The target was the PH domain of human oxysterol-binding protein-related protein 11: MENVYGYLMKYTNLVTGWQYRFFVLNNEAGLLEYFVNEQSRNQKPRGTLQLAGAVISPSDEDSHTFTVNAASGEQYKLRATDAKERQHWVSRLQICTQ

The starting antibody Fv, numbered sequentially along each chain, was: VH: EVQLVQSGAEVKKPGASVKVSCKASGYTFTRYAIHWVRQAPGQGLEWIGGIFPIDRKAVYRRKFQGRVTMTADTSTSTVYMELSSLRSEDTAVYYCARPSDYDDPGVWGQGTLVTVSS VL: DVQVTQSPSSLSASVGDRVTITCRSSQSVKDKEGYDKLSWYLHKPGKAPQLLIYEASNRASGVPDRFSGSGSGTDFTLTISSLQPEDFATYYCMQYLTDPITFGQGTKVEIK

Folding the sequences together gives this model.
Amino acid sequence: MENVYGYLMKYTNLVTGWQYRFFVLNNEAGLLEYFVNEQSRNQKPRGTLQLAGAVISPSDEDSHTFTVNAASGEQYKLRATDAKERQHWVSRLQICTQ
Amino acid sequence: EVQLVQSGAEVKKPGASVKVSCKASGYTFTRYAIHWVRQAPGQGLEWIGGIFPIDRKAVYRRKFQGRVTMTADTSTSTVYMELSSLRSEDTAVYYCARPSDYDDPGVWGQGTLVTVSS
Amino acid sequence: DVQVTQSPSSLSASVGDRVTITCRSSQSVKDKEGYDKLSWYLHKPGKAPQLLIYEASNRASGVPDRFSGSGSGTDFTLTISSLQPEDFATYYCMQYLTDPITFGQGTKVEIK
Repeated sequence: MENVYGYLMKYTNLVTGWQYRFFVLNNEAGLLEYFVNEQSRNQKPRGTLQLAGAVISPSDEDSHTFTVNAASGEQYKLRATDAKERQHWVSRLQICTQ
Repeated sequence: EVQLVQSGAEVKKPGASVKVSCKASGYTFTRYAIHWVRQAPGQGLEWIGGIFPIDRKAVYRRKFQGRVTMTADTSTSTVYMELSSLRSEDTAVYYCARPSDYDDPGVWGQGTLVTVSS
Repeated sequence: DVQVTQSPSSLSASVGDRVTITCRSSQSVKDKEGYDKLSWYLHKPGKAPQLLIYEASNRASGVPDRFSGSGSGTDFTLTISSLQPEDFATYYCMQYLTDPITFGQGTKVEIK
């Protein structure tokens, strides 16, 4: 399965809100990694989330928000540009949870 | 080049309202918050609040809650801050600022002097 | 609210001096990824604040090498290794981990 990458909005906290981050799905390692921008993707990821046993949850309240809840308890709250992009990410992430 | 350009200086009487604009250019407007910060004469910097254009939700510092309203117009890439029930203590330079990719305010508007005097 | 306290409130120095400004937060400003959400700004009258240091120790683009930041958690330091005439300004630290964003009270650097 080819790796997926691209920009998503990530919710950080109440002060900073949504921030634009470059995400890389590493299918081989089962990791979702993110970087502050695409240019930094060759450096250490700013954050990493293990996908084995994770729960991927599209929002019922809008068409573009979803969460990735790792087995560790860590959560990424993410926002795609539209429903099509969300479905693309959700479907690809779901494969890695198994 | 990322730029934030603010509206011009305002002189107001106590009890009035002021609305300051902040026009963004050089980036995708909905991808970053806009914060508002002020400095009264002889005082330090004070955060007022911020707005997230992607969903138009705002967060206000408690002391301004009820007197400040922030709005965003995506068609013009412009944020507005309206402060009502003005007092002499609201005399300040008001700045808009956009976070960098590391979340700190990295790009600032030129500032708007608001003078409240009787 | 997280209180951020600077020291000193003002100082006088000569061109070429090493200047040190400290910043202490009332609680850790380190996020869950381990990044200190503490920045340093330079502010001159009539101009917008200028970002010098982000995440405690990283120089912003275009900032001269004489500016450096250090510290972690609650204790932070801005150092100007060799003060220049253009460095005459007020310096602020700022935490941006939690609501509300808070600034230190400022340190005015005056040239003797």

All structures and binding effects here were computed, and only experiments could confirm them.

The first mutant carried VL Y35A, at a CDR-L1 tyrosine that lay against target Arg46. When this change was introduced into the starting design, predicted binding declined. Alanine hardly reached the arginine, and VL Leu97 lost its backbone hydrogen bond to target Asn13. The ring probably offered a surface that a methyl group could not replace.

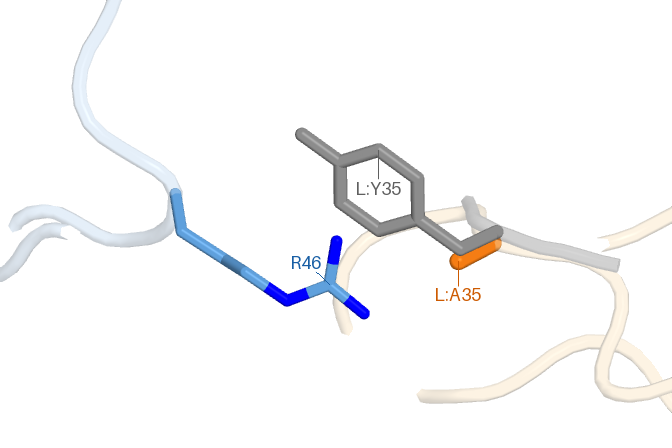
VL Y35A is shown beside target Arg46, with the old side chain gray, the new one orange and the target blue. Each close-up shows one of several predicted models, with close polar atoms joined by dashes; the text goes by what most predictions agree on, which may be fewer bonds.

The binder was next altered by VH I54V, where the CDR-H2 isoleucine touched target Trp18 and Arg79. Its modelled grip tightened. Valine kept both contacts and added target Met9, which VH Arg31 gave up, so the smaller branched side chain may have let the loop settle differently. This mutant became the parent, the design on which further changes were made.

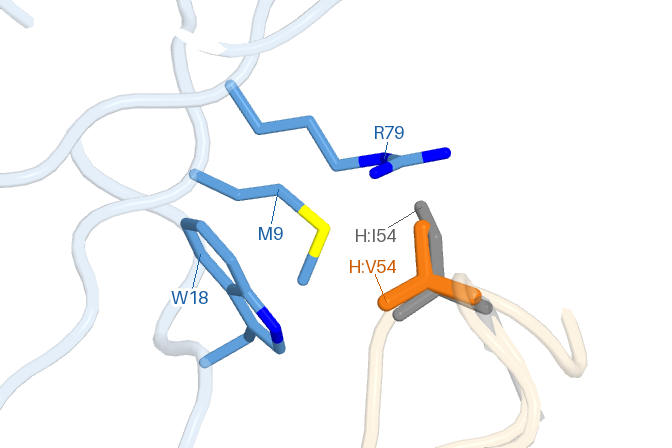
VH I54V is shown with target Met9, Trp18 and Arg79.

VH R31D reversed the charge of a CDR-H1 arginine that rested on target Tyr20 and hydrogen-bonded to it. With aspartate there, expected affinity fell. The packing survived but the hydrogen bond did not, a loss that apparently outweighed new contacts elsewhere with target Val15 and Glu74.

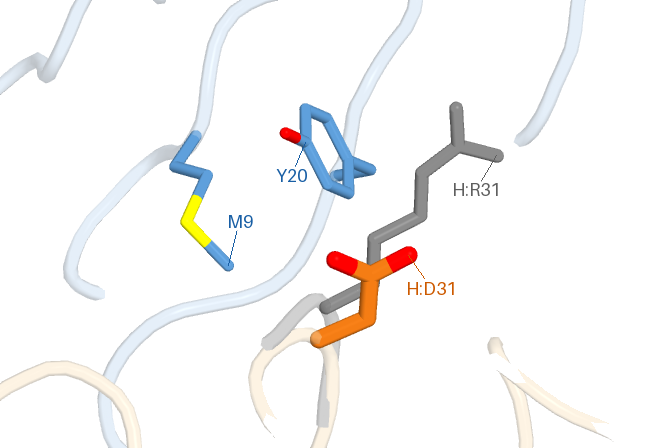
VH R31D is shown with target Met9 and Tyr20.

VH P99T replaced a CDR-H3 proline that had no consistent contact with the target. Taken on its own, the change appeared to favor computed binding. Threonine only grazed target Gln19, but VH Trp47 now met target Val15, VL Glu33 met target Tyr34, and VL Tyr35 hydrogen-bonded to the backbone of target Arg46. Releasing proline's backbone constraint may have helped both chains seat. The change joined VH I54V in the parent.

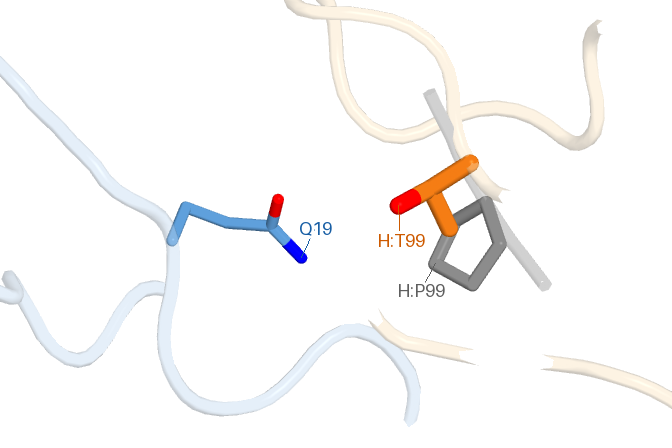
VH P99T is shown with target Gln19.

VL D99Y put a ring in place of a CDR-L3 aspartate that touched target Leu14. When it entered the parent, predicted binding declined sharply. Tyrosine contacted target Leu14 and Val15 and hydrogen-bonded to the latter's backbone, while VH Trp47 lost target Val15 and VH Asp103 lost target Gln19. The ring may have displaced its neighbors, though the contacts did not explain so large a drop.

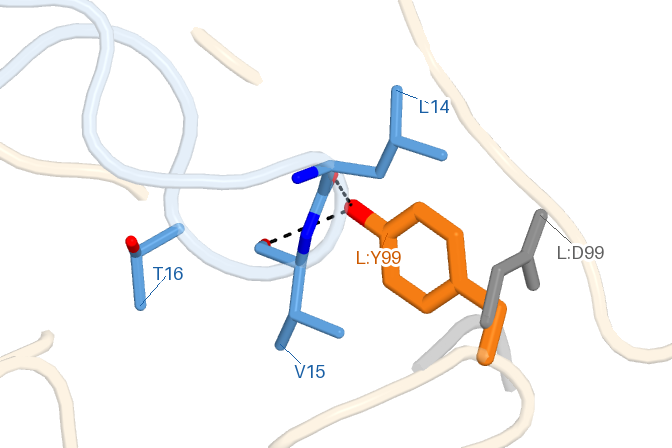
VL D99Y is shown with target Leu14, Val15 and Thr16.

The parent was then altered by VH Y102R, at a CDR-H3 tyrosine that leaned on target Val36. The modelled grip loosened greatly. Arginine still reached that valine but brought a positive charge near target Arg46. Repulsion probably added to the cost of losing the ring.

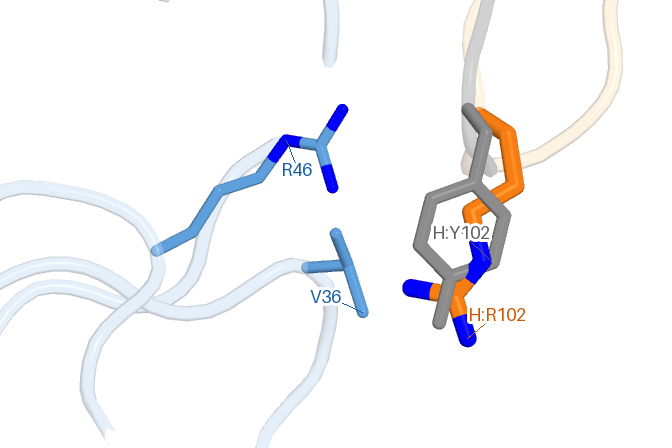
VH Y102R is shown with target Val36 and Arg46.

VL Y35Q replaced the tyrosine that by now both lay against target Arg46 and bonded to its backbone. With glutamine there, affinity was predicted to fall. The hydrogen bond disappeared and only a glancing contact remained. Like alanine, a flexible amide seemed a poor substitute for a flat ring bearing a hydroxyl.

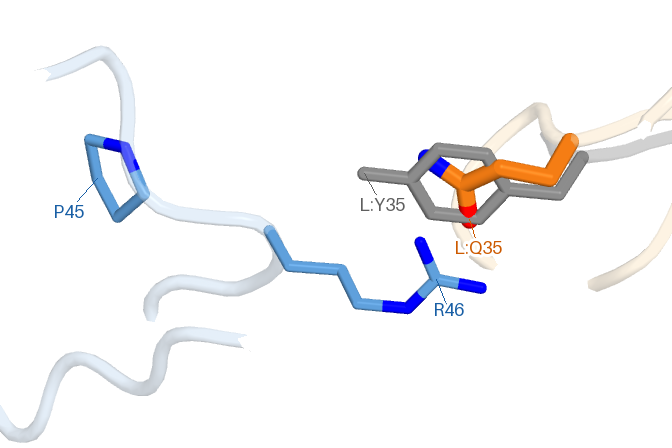
VL Y35Q is shown with target Pro45 and Arg46.

VL I101L moved the branch point of a CDR-L3 side chain that touched target Val15. By itself, this appeared to disfavor binding in the model. Leucine touched the same valine, so the contacts gave no explanation, although isoleucine's shape may simply have fitted better.

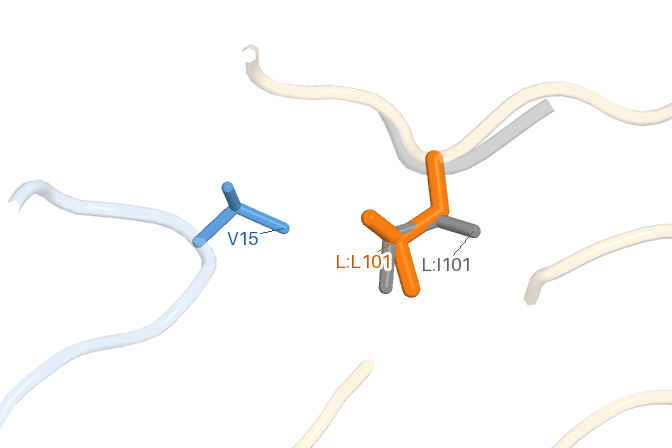
VL I101L is shown with target Val15.

VH Y102V exchanged the tyrosine on target Val36 for a small hydrophobic residue. When it was introduced, computed binding dropped steeply. Valine kept that contact and added no charge, which suggested that the position needed the ring's size or flatness as well as a nonpolar surface.

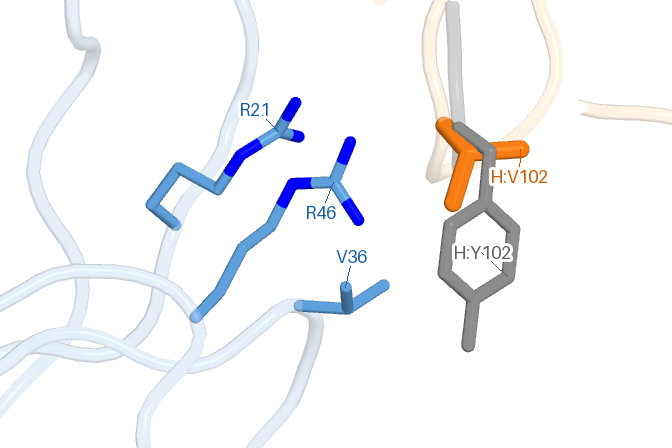
VH Y102V is shown with target Arg21, Val36 and Arg46.

The next mutant was altered by VH D103F, at a CDR-H3 aspartate that touched target Thr16 and Gln19 and formed a salt bridge with target Arg21. Its predicted hold weakened. Phenylalanine preserved the packing but could not pair with the arginine, and its nonpolar bulk was probably ill suited to these polar neighbors.

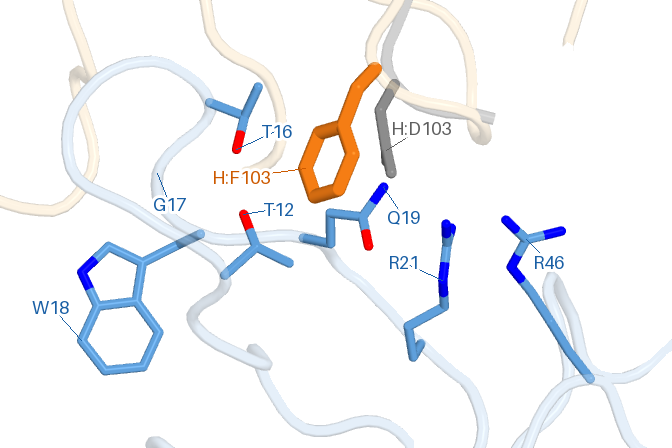
VH D103F is shown with target residues including Thr16, Gln19 and Arg21.

VH Y102F removed only the hydroxyl from the tyrosine resting on target Val36. With this change, expected affinity held roughly steady. Phenylalanine made the same contact, implying that the ring mattered and the hydroxyl was dispensable. The parent kept its tyrosine.

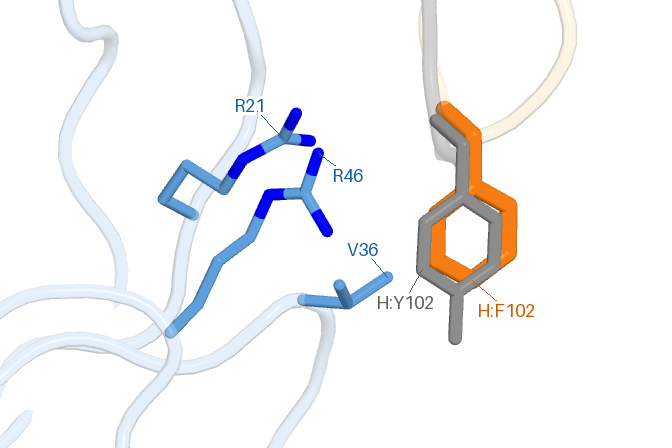
VH Y102F is shown with target Arg21, Val36 and Arg46.

VH D103Q neutralized the aspartate that paired with target Arg21 and touched target Thr16 and Gln19. On its own, it appeared about neutral for predicted binding. Glutamine retained the packing and hydrogen-bonded to target Thr12 and Thr16. Those gains plausibly offset losing both the salt bridge and the bond from VL Tyr35 to target Arg46. The parent was unchanged.

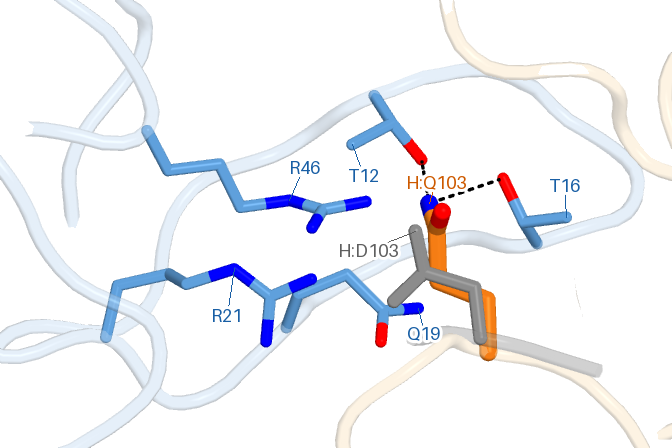
VH D103Q is shown with target Thr12, Thr16, Gln19 and Arg21.

VH D103G removed that same side chain, the partner of target Thr16, Gln19 and Arg21, altogether. When glycine went into the parent, predicted binding improved. It made no salt bridge and only brushed the target. However, VH Tyr102 gained a backbone hydrogen bond to target Gln19, VH His35 bonded to the backbone of target Val15, and VH Phe52 reached that valine too. Extra room or backbone freedom probably allowed a closer fit, and the change was carried forward.

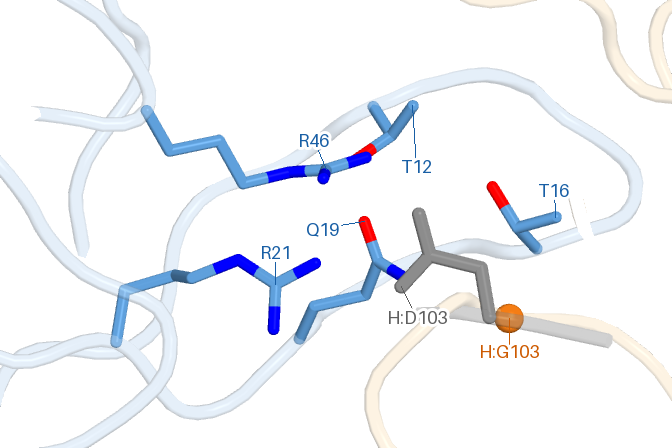
VH D103G is shown with target Thr16, Gln19 and Arg21.

The new parent was altered by VH G103N, where glycine had only skimmed target Thr16 and Gln19. The computed grip loosened. Asparagine packed against both and hydrogen-bonded to target Gln19 and Arg21, but the bonds just gained by VH His35 and VH Tyr102 vanished, as did a salt bridge from VL Glu33 to target Lys10. Local contacts seemed to come at the expense of the wider fit.

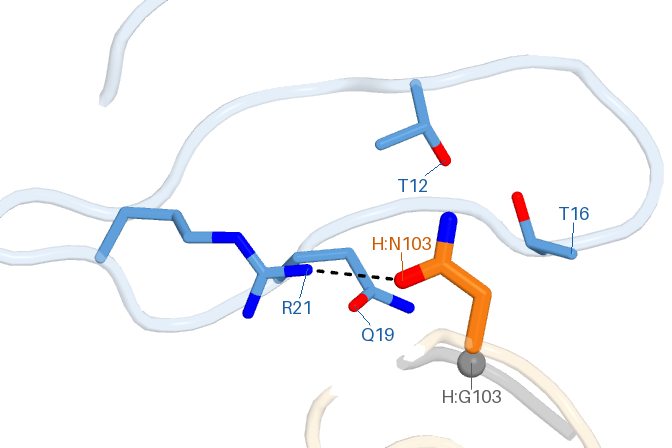
VH G103N is shown with target Thr12, Thr16, Gln19 and Arg21.

VH Y102D replaced the tyrosine that now lay against target Val36 and Arg46 and bonded through its backbone to target Gln19. With aspartate there, predicted affinity fell a long way. A salt bridge to target Arg46 took the place of those contacts, and VH Asp101, VL Glu33 and VL Tyr35 also lost interactions. Charge pairing apparently could not make up for the ring.

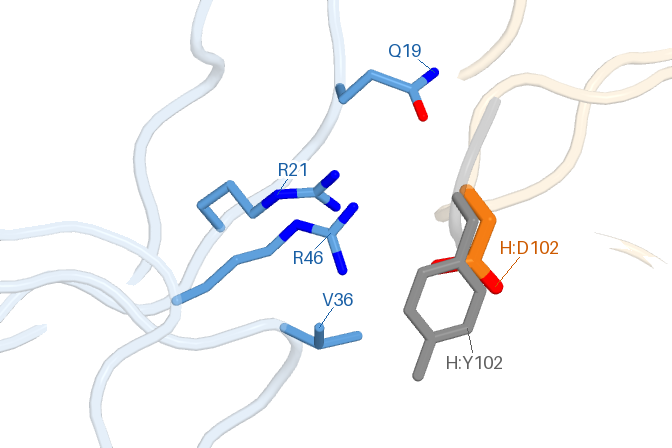
VH Y102D is shown with target Gln19, Arg21, Val36 and Arg46.

VH F52I changed a CDR-H2 phenylalanine that covered target Val15, Thr16 and Gly17. Taken alone, it appeared to disfavor modelled binding. Isoleucine reached only the glycine, VH Arg31 lost its bond to target Tyr20, and VL Tyr96 left target Thr16. The backbone bond to target Gln19 passed from VH Tyr102 to VH Asp101. A broad ring probably spanned this target loop better than a branched chain.

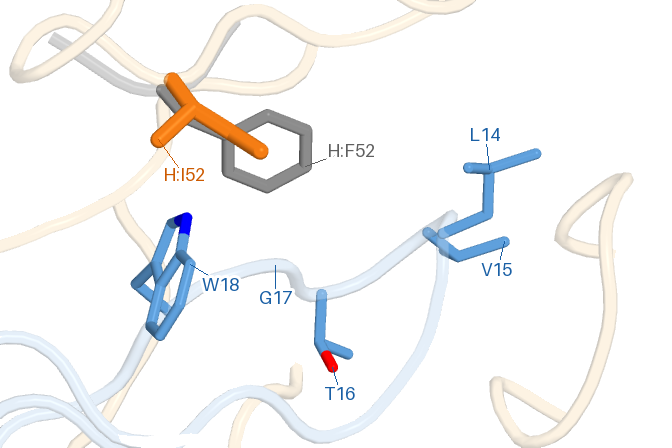
VH F52I is shown with the target stretch from Leu14 to Trp18.

The best design overall combined VH I54V, P99T and D103G, and was predicted to bind far better than the start, with a confidently modelled interface: VH: EVQLVQSGAEVKKPGASVKVSCKASGYTFTRYAIHWVRQAPGQGLEWIGGIFPVDRKAVYRRKFQGRVTMTADTSTSTVYMELSSLRSEDTAVYYCARTSDYGDPGVWGQGTLVTVSS VL: DVQVTQSPSSLSASVGDRVTITCRSSQSVKDKEGYDKLSWYLHKPGKAPQLLIYEASNRASGVPDRFSGSGSGTDFTLTISSLQPEDFATYYCMQYLTDPITFGQGTKVEIK

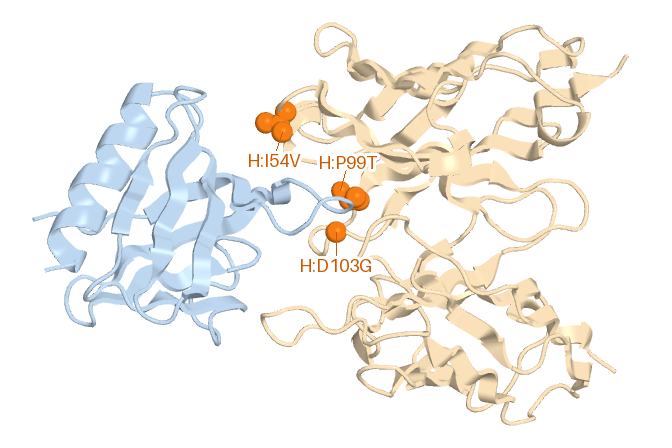
The final complex is shown with the target pale blue, the binder pale orange and the changed side chains as orange spheres.

The predictions favored a binder that enclosed the target loop around Val15, using VH His35, Trp47 and an aromatic Phe52 together with VL Asp99 and a beta-branched Ile101. Near target Val36 and Arg46 they favored rings: tyrosine or phenylalanine at VH 102 and tyrosine at VL 35, with VL Glu55 supplying the salt bridge. They also preferred a hydrogen-bonding arginine at VH 31 against target Tyr20 and a compact valine at VH 54 against target Trp18. In CDR-H3, threonine at VH 99 and glycine at VH 103 did best, seemingly by letting other residues engage.

The changes to avoid, by these predictions, were above all losing the ring at VH 102 and putting tyrosine at VL 99, followed by removing the rings at VL 35 or VH 52 and placing phenylalanine or asparagine at VH 103. A new hydrogen bond or salt bridge at the changed position was no guarantee of better predicted binding when the surrounding interface lost contacts.